The target is the MANSC domain of human MANSC domain-containing protein 1.

Target sequence: SLEDVVIDIQSSLSKGIRGNEPVYTSTQEDCINSCCSTKNISGDKACNLMIFDTRKTARQPNCYLFFCPNEEACPLKPAKGLMSY

Starting nanobody, numbered sequentially along the chain: EVQLVESGGGLVQAGGSLRLFCAASGFTFDDYVVSWLRQAPGKRREWVALIGYFGVINYADSVKDRFTISRDNAKNTVSLQMNSLKPEDTAIYFCARATAISADLGVEDYGYWGQGTQVTVSS

Modelled complex:
Amino acid sequence: SLEDVVIDIQSSLSKGIRGNEPVYTSTQEDCINSCCSTKNISGDKACNLMIFDTRKTARQPNCYLFFCPNEEACPLKPAKGLMSY
Amino acid sequence: EVQLVESGGGLVQAGGSLRLFCAASGFTFDDYVVSWLRQAPGKRREWVALIGYFGVINYADSVKDRFTISRDNAKNTVSLQMNSLKPEDTAIYFCARATAISADLGVEDYGYWGQGTQVTVSS
Repeated sequence: SLEDVVIDIQSSLSKGIRGNEPVYTSTQEDCINSCCSTKNISGDKACNLMIFDTRKTARQPNCYLFFCPNEEACPLKPAKGLMSY
Repeated sequence: EVQLVESGGGLVQAGGSLRLFCAASGFTFDDYVVSWLRQAPGKRREWVALIGYFGVINYADSVKDRFTISRDNAKNTVSLQMNSLKPEDTAIYFCARATAISADLGVEDYGYWGQGTQVTVSS
């Protein structure tokens, strides 16, 4: 996992990233587990990249699940309070 | 209950400007991907612009540099500033929340829609 960085989604769109709607999880570990069990991004892609937003409060969506086609397709950028896996 | 309501449409002369608004209830815009789409008479509904989580903003080539999408989280609204309007921009404009994010979102990737607001650009 990586702290204080996030996927540069703007750059990743042209390179094939796909994501589902964000969900709420109570912990980072639950978000990781959700990614490990999710195989239906765009109907048929397994989650292999997730973001947990530690800045959220209450029950706001804080867990973002993505399929990234390869490591170069999904560059990272600095972002306080976000954790990537 | 998720609801989206568009406003701000109207009749405007070519070269003019309009600002559309999308008010949401049941969710906050900064957690999701929200798009403006439009449908001209006799045409398929087409994507215009999106704004989403983590600062994502993207535009269709036909509106790039003329339209600006923005979000006001305090008012839970998304707006579309449309400048240098042309007759081909005439359409019903819809606000929609996506169930996915990618470069190739289609109409089927939107789970919640507003009722639309008419924009008419006269020559």

All structures and binding outcomes here were predicted computationally, and none was measured.

## Round 1: positions 55 and 57

The first substitutions were G55->Y/I57->S in CDR2, where G55 grazed target Q10 and the I57 backbone hydrogen-bonded to it. Predicted engagement of the target persisted essentially unchanged, and the starting design was retained. Y55 still only grazed Q10, and serine kept the backbone bond.

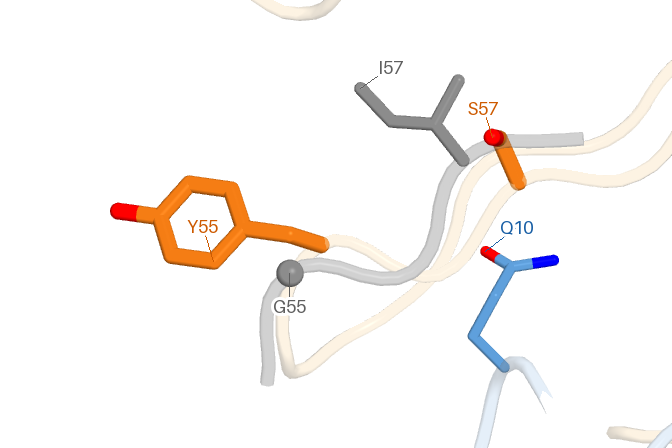
G55->Y/I57->S beside target Q10, with old side chains gray, new ones orange and target residues blue. In every panel, a dashed line is a polar contact in that particular model; the text follows the consensus of the predictions, so the two can differ.

## Round 2: positions 57 and 97

I57->L/R97->Y changed the same Q10 partner along with a CDR3 arginine that formed a salt bridge to target E21. The modelled grip loosened. The variant could not be placed reliably on the target. Losing the charge pair is a plausible cause, though this round did not separate the substitutions.

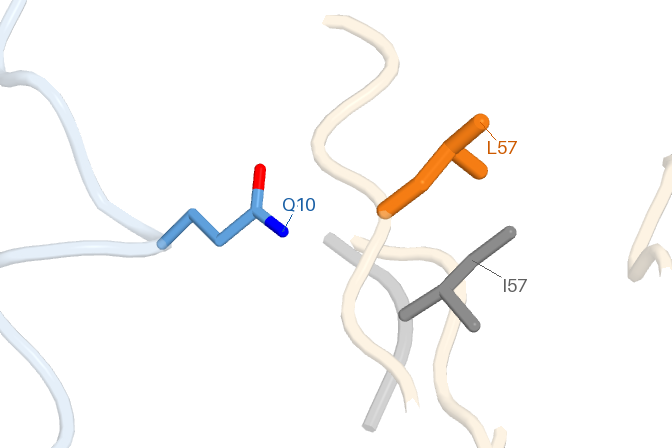
I57->L beside target Q10.

## Round 3: positions 29, 99 and 100

Next came F29->V/T99->I/A100->V. F29 in CDR1 had no consistent target contact; in CDR3, T99 lay against target E21, bonded backbone to backbone, and A100 brushed target G19. The change increased predicted affinity, making this the best design so far.

I99 kept the backbone bond, V100 lightly touched target G19, N20 and S42, and binder D31 gained a hydrogen bond to target Q60. The β-branched valine may favor an extended CDR3 along the target strand, but no single substitution can be credited.

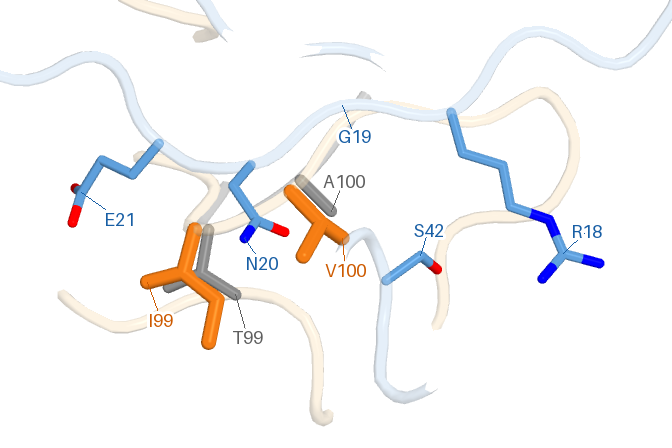
T99->I/A100->V near target R18, G19, N20, E21 and S42.

## Round 4: positions 99 and 103

I99->T/A103->G restored threonine opposite target E21 and trimmed a CDR3 alanine that skimmed target L13. The variant was predicted to be a roughly equivalent binder and was not kept. The backbone bond survived, and binder D104 gained a salt bridge to target R18. Isoleucine at 99 therefore seemed dispensable.

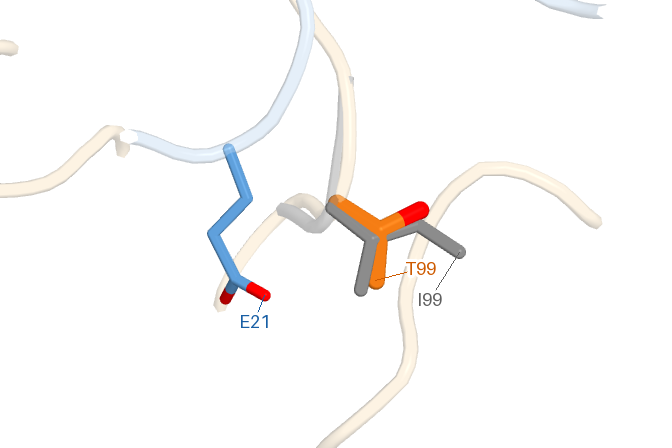
I99->T opposite target E21.

## Round 5: position 32

Y32->I replaced a CDR1 ring resting against target E21, P22 and P61. Binding appeared diminished in the prediction. I32 only just reached P22, suggesting that a shorter, branched side chain cannot span the two prolines as a flat ring can.

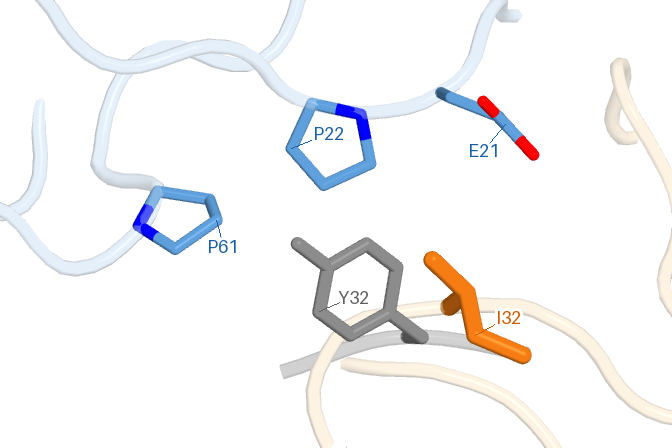
Y32->I among target E21, P22 and P61.

## Round 6: positions 31 and 99

D31->Q/I99->E altered the backbone partner of target E21 and a CDR1 aspartate that paired with target K56, hydrogen-bonded to Q60 and leaned on P61. Predicted engagement waned sharply, and no dependable binding pose emerged. A glutamate next to E21 could be repelled, although the change at 31 may also have contributed.

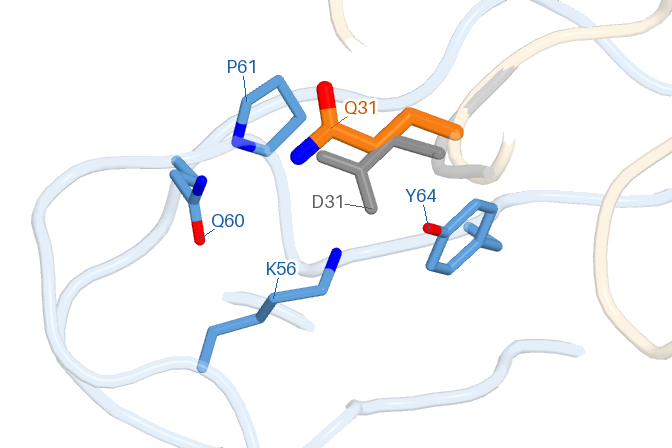
D31->Q near target K56, Q60, P61 and Y64.

## Round 7: positions 53 and 99

Y53->W/I99->R enlarged a CDR2 ring lying against target P22, Y64 and F66, and put a positive charge opposite target E21. The computed grip loosened. W53 kept those contacts and added target I9, while R99 held the backbone bond without forming a salt bridge. Binder F54 lost contact with target V6, I9 and K77, so the indole may have crowded its neighbor.

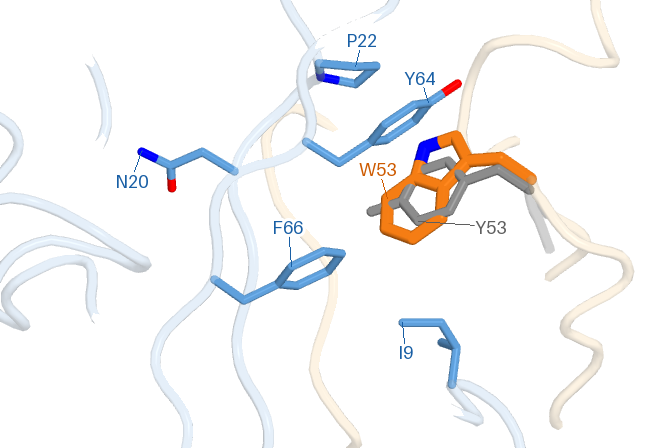
Y53->W among target I9, P22, Y64 and F66.

## Round 8: positions 32, 53 and 56

Y32->V/Y53->E/V56->N replaced both tyrosines flanking target P22, plus a CDR2 valine against I9, Q10 and L13 of the target helix. Predicted affinity fell greatly. No reliable pose remained to inspect, but removing two rings and bringing polar groups onto a largely hydrophobic surface probably cost too much packing.

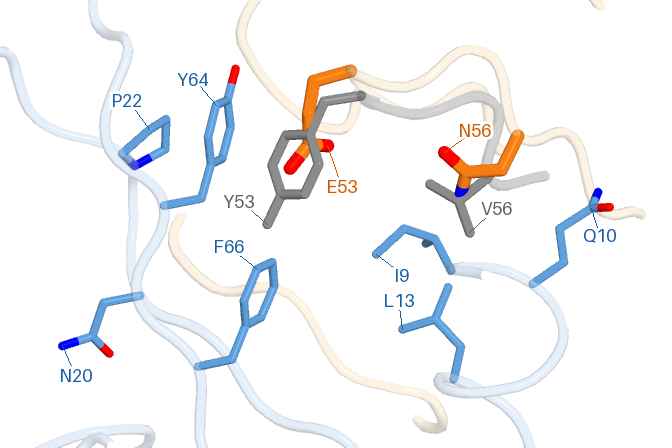
Y53->E/V56->N near target I9, Q10, L13, P22, Y64 and F66.

## Round 9: position 99

I99->Y put a ring on the residue bonded to the backbone of target E21. The model gave a comparable binder, and isoleucine stayed. Y99 made the same main-chain bond, which likely explains why threonine, isoleucine and tyrosine could all serve here.

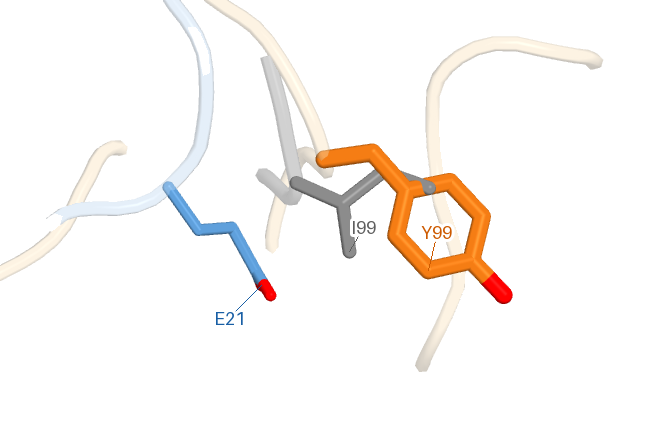
I99->Y opposite target E21.

## Round 10: position 101

I101->L moved the branch point of a CDR3 residue that touched target L13 and G19 and shared a backbone hydrogen bond with G19. Predicted binding was enhanced, and this became the best design so far.

Leucine kept the L13 contact and the bond but no longer pressed against G19, while binder N58 gained contact with L13. It may fit more comfortably between helix and strand, though the contacts alone do not explain the gain.

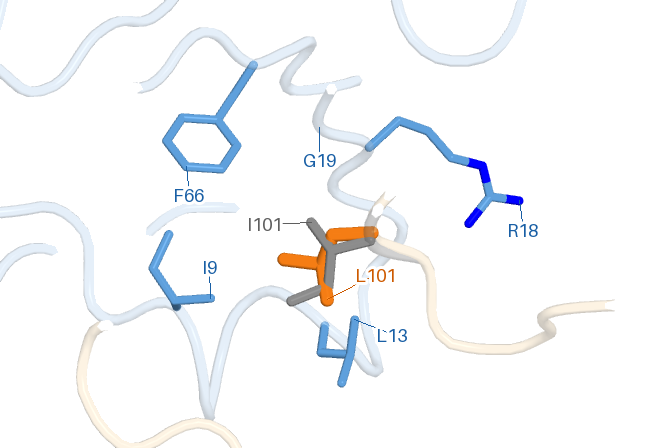
I101->L among target I9, L13, R18, G19 and F66.

## Round 11: position 57

I57->S, now on its own, changed the residue whose backbone bonded to target Q10. Modelled engagement waned. That bond remained, but binder D31 lost its contacts with target Q60 and P61. The cost seems indirect, perhaps through weaker support of CDR2, and dependent on context, since serine was tolerated alongside Y55 in round 1.

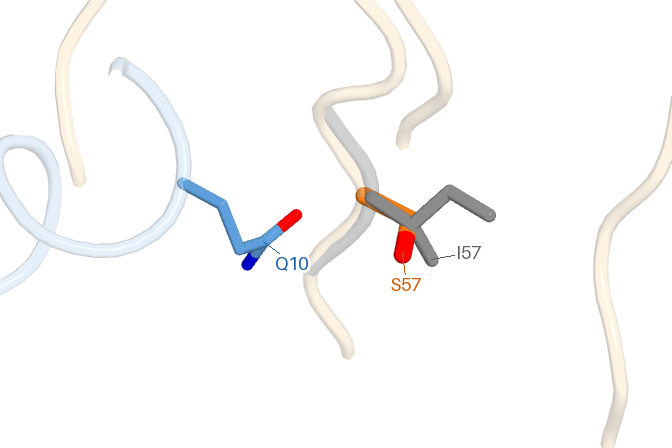
I57->S beside target Q10.

## Round 12: position 31

D31->E lengthened the acid contacting target K56, Q60 and P61. The predicted grip probably loosened. Glutamate preserved the salt bridge and hydrogen bond but came away from P61, hinting that a compact fit matters here.

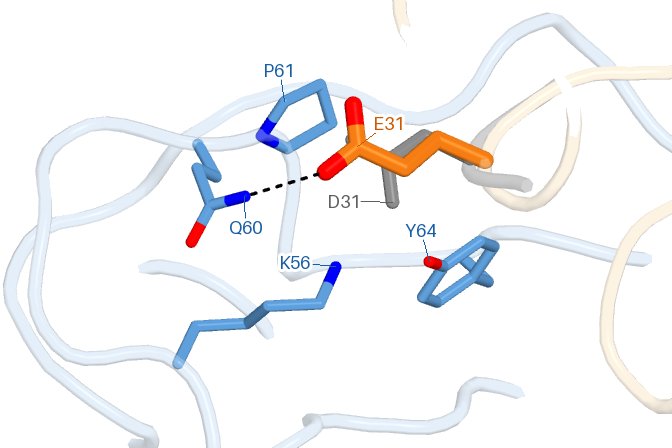
D31->E near target K56, Q60, P61 and Y64.

## Round 13: position 57

I57->L revisited the partner of target Q10, this time with binder R97 intact. It left predicted affinity about the same and was not adopted. The backbone bond held, and leucine presumably supplied similar hydrophobic bulk. This points to R97->Y as the likelier problem in round 2.

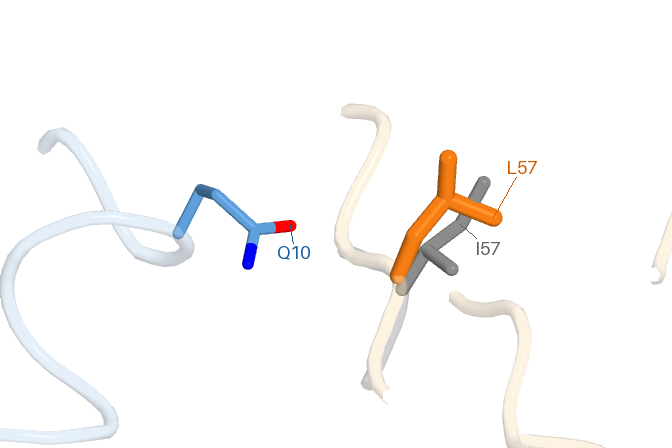
I57->L next to target Q10.

## Round 14: position 31

D31->V removed the carboxylate that bonded to target K56 and Q60, next to P61. The variant was predicted to bind about as well, and aspartate stayed. Valine lost both polar interactions but still rested on P61, while binder F54 gained a backbone hydrogen bond to target K77. The salt bridge thus looked replaceable.

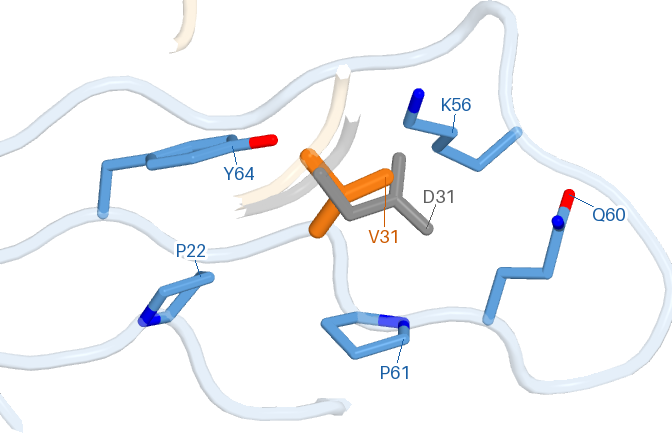
D31->V near target P22, K56, Q60 and P61.

## Round 15: positions 31, 99 and 101

D31->N/I99->N/L101->I placed amides at the contacts with target K56 and E21 and restored isoleucine beside target L13. Computed binding was greatly diminished. N31 kept only a hydrogen bond to K56, while both CDR3 backbone bonds survived and I101 added contacts with target G19 and F66. Undoing round 10 and losing the P61 contact may both have hurt, but their shares are unknown.

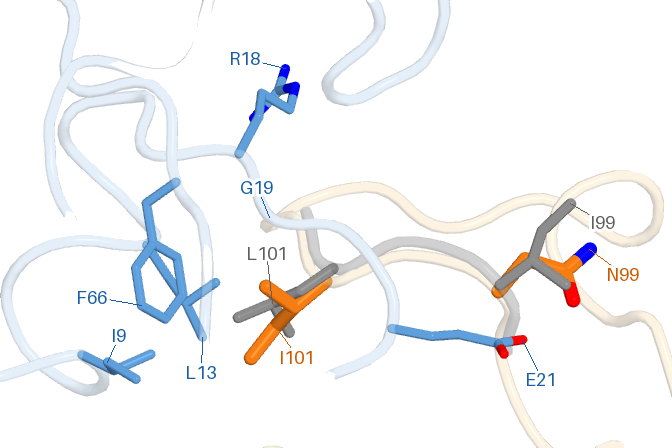
I99->N/L101->I near target L13, G19, E21 and F66.

## Round 16: positions 32, 53 and 57

Y32->F/Y53->V/I57->T changed the ring on target P22 and P61, the ring on target P22, Y64 and F66, and the Q10 partner. The modelled grip loosened greatly. F32 and T57 preserved their predecessors' contacts, whereas V53 reached only Y64. Lost aromatic packing at 53 is the likeliest cause, though a small polar residue at 57 may have added to it.

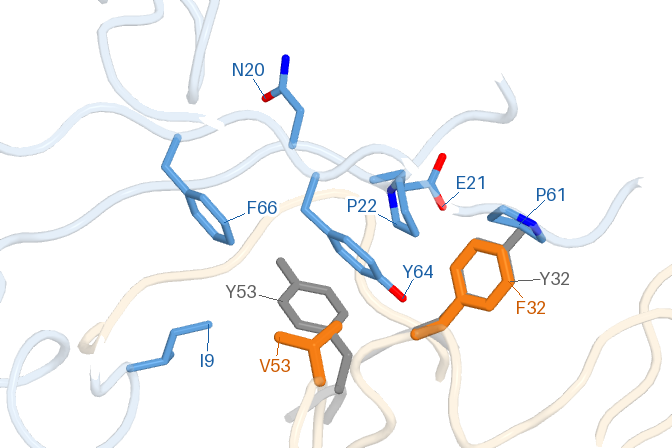
Y32->F/Y53->V among target P22, P61, Y64 and F66.

## Round 17: positions 54 and 102

F54->Y/S102->Q added a hydroxyl to the CDR2 ring nestled among target I9, I51, Y64 and L82, and lengthened a CDR3 residue lying against target R18. Predicted affinity increased, and both substitutions were kept.

Y54 retained those contacts, reached target V6 and hydrogen-bonded to target D53. Q102 hydrogen-bonded to target R18 and S42. Each added polar bonding without giving up its packing, so either or both could account for the gain.

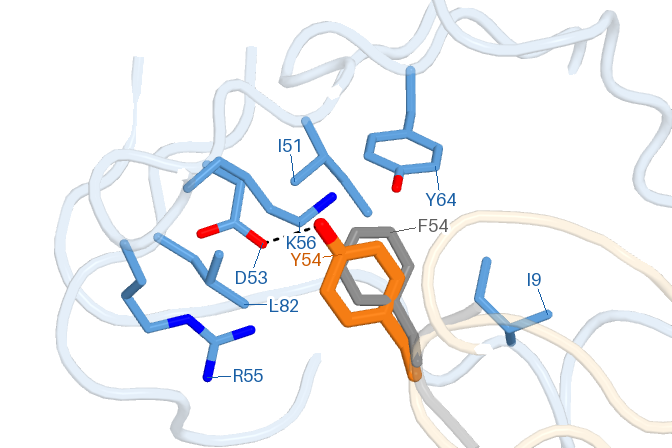
F54->Y among target I9, I51, D53, Y64 and L82.

## What the predictions favor

The best design overall carried F29->V/F54->Y/T99->I/A100->V/I101->L/S102->Q. It was predicted to bind far better than the starting nanobody, with moderate confidence in the modelled interface.

Final sequence: EVQLVESGGGLVQAGGSLRLFCAASGFTVDDYVVSWLRQAPGKRREWVALIGYYGVINYADSVKDRFTISRDNAKNTVSLQMNSLKPEDTAIYFCARAIVLQADLGVEDYGYWGQGTQVTVSS

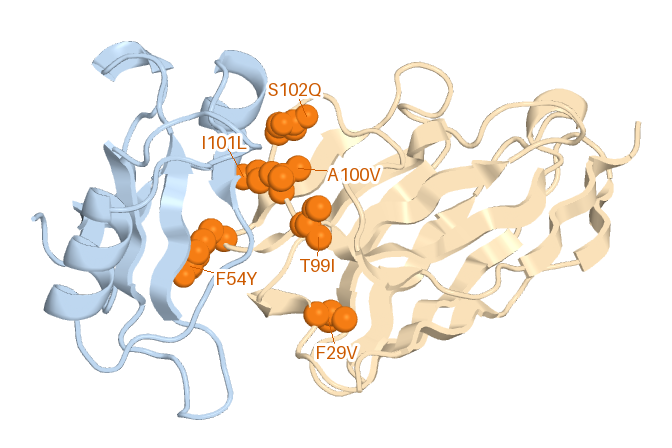
The final complex, with the target pale blue, the binder pale orange and side chains that differ from the start as orange spheres.

The predictions favor an aromatic core on the binder: Y32 across target P22 and P61, Y53 against target Y64 and F66, and Y54 in the hydrophobic patch with its hydroxyl available to target D53. Binder V56 covers the target helix, next to an aliphatic residue at 57. At binder position 31, a compact side chain touching target P61 seems to matter more than charge.

In CDR3, they favor backbone pairing from positions 99 and 101 to target E21 and G19, with leucine preferred at 101. Arginine at 97 offers target E21 a countercharge, and glutamine at 102 can reach both target R18 and S42.

They disfavor losing the ring at binder position 32 or introducing serine alone at 57. Replacing Y53, or putting glutamate, arginine or asparagine at 99, also looks risky, although those substitutions were seen only in combination with others.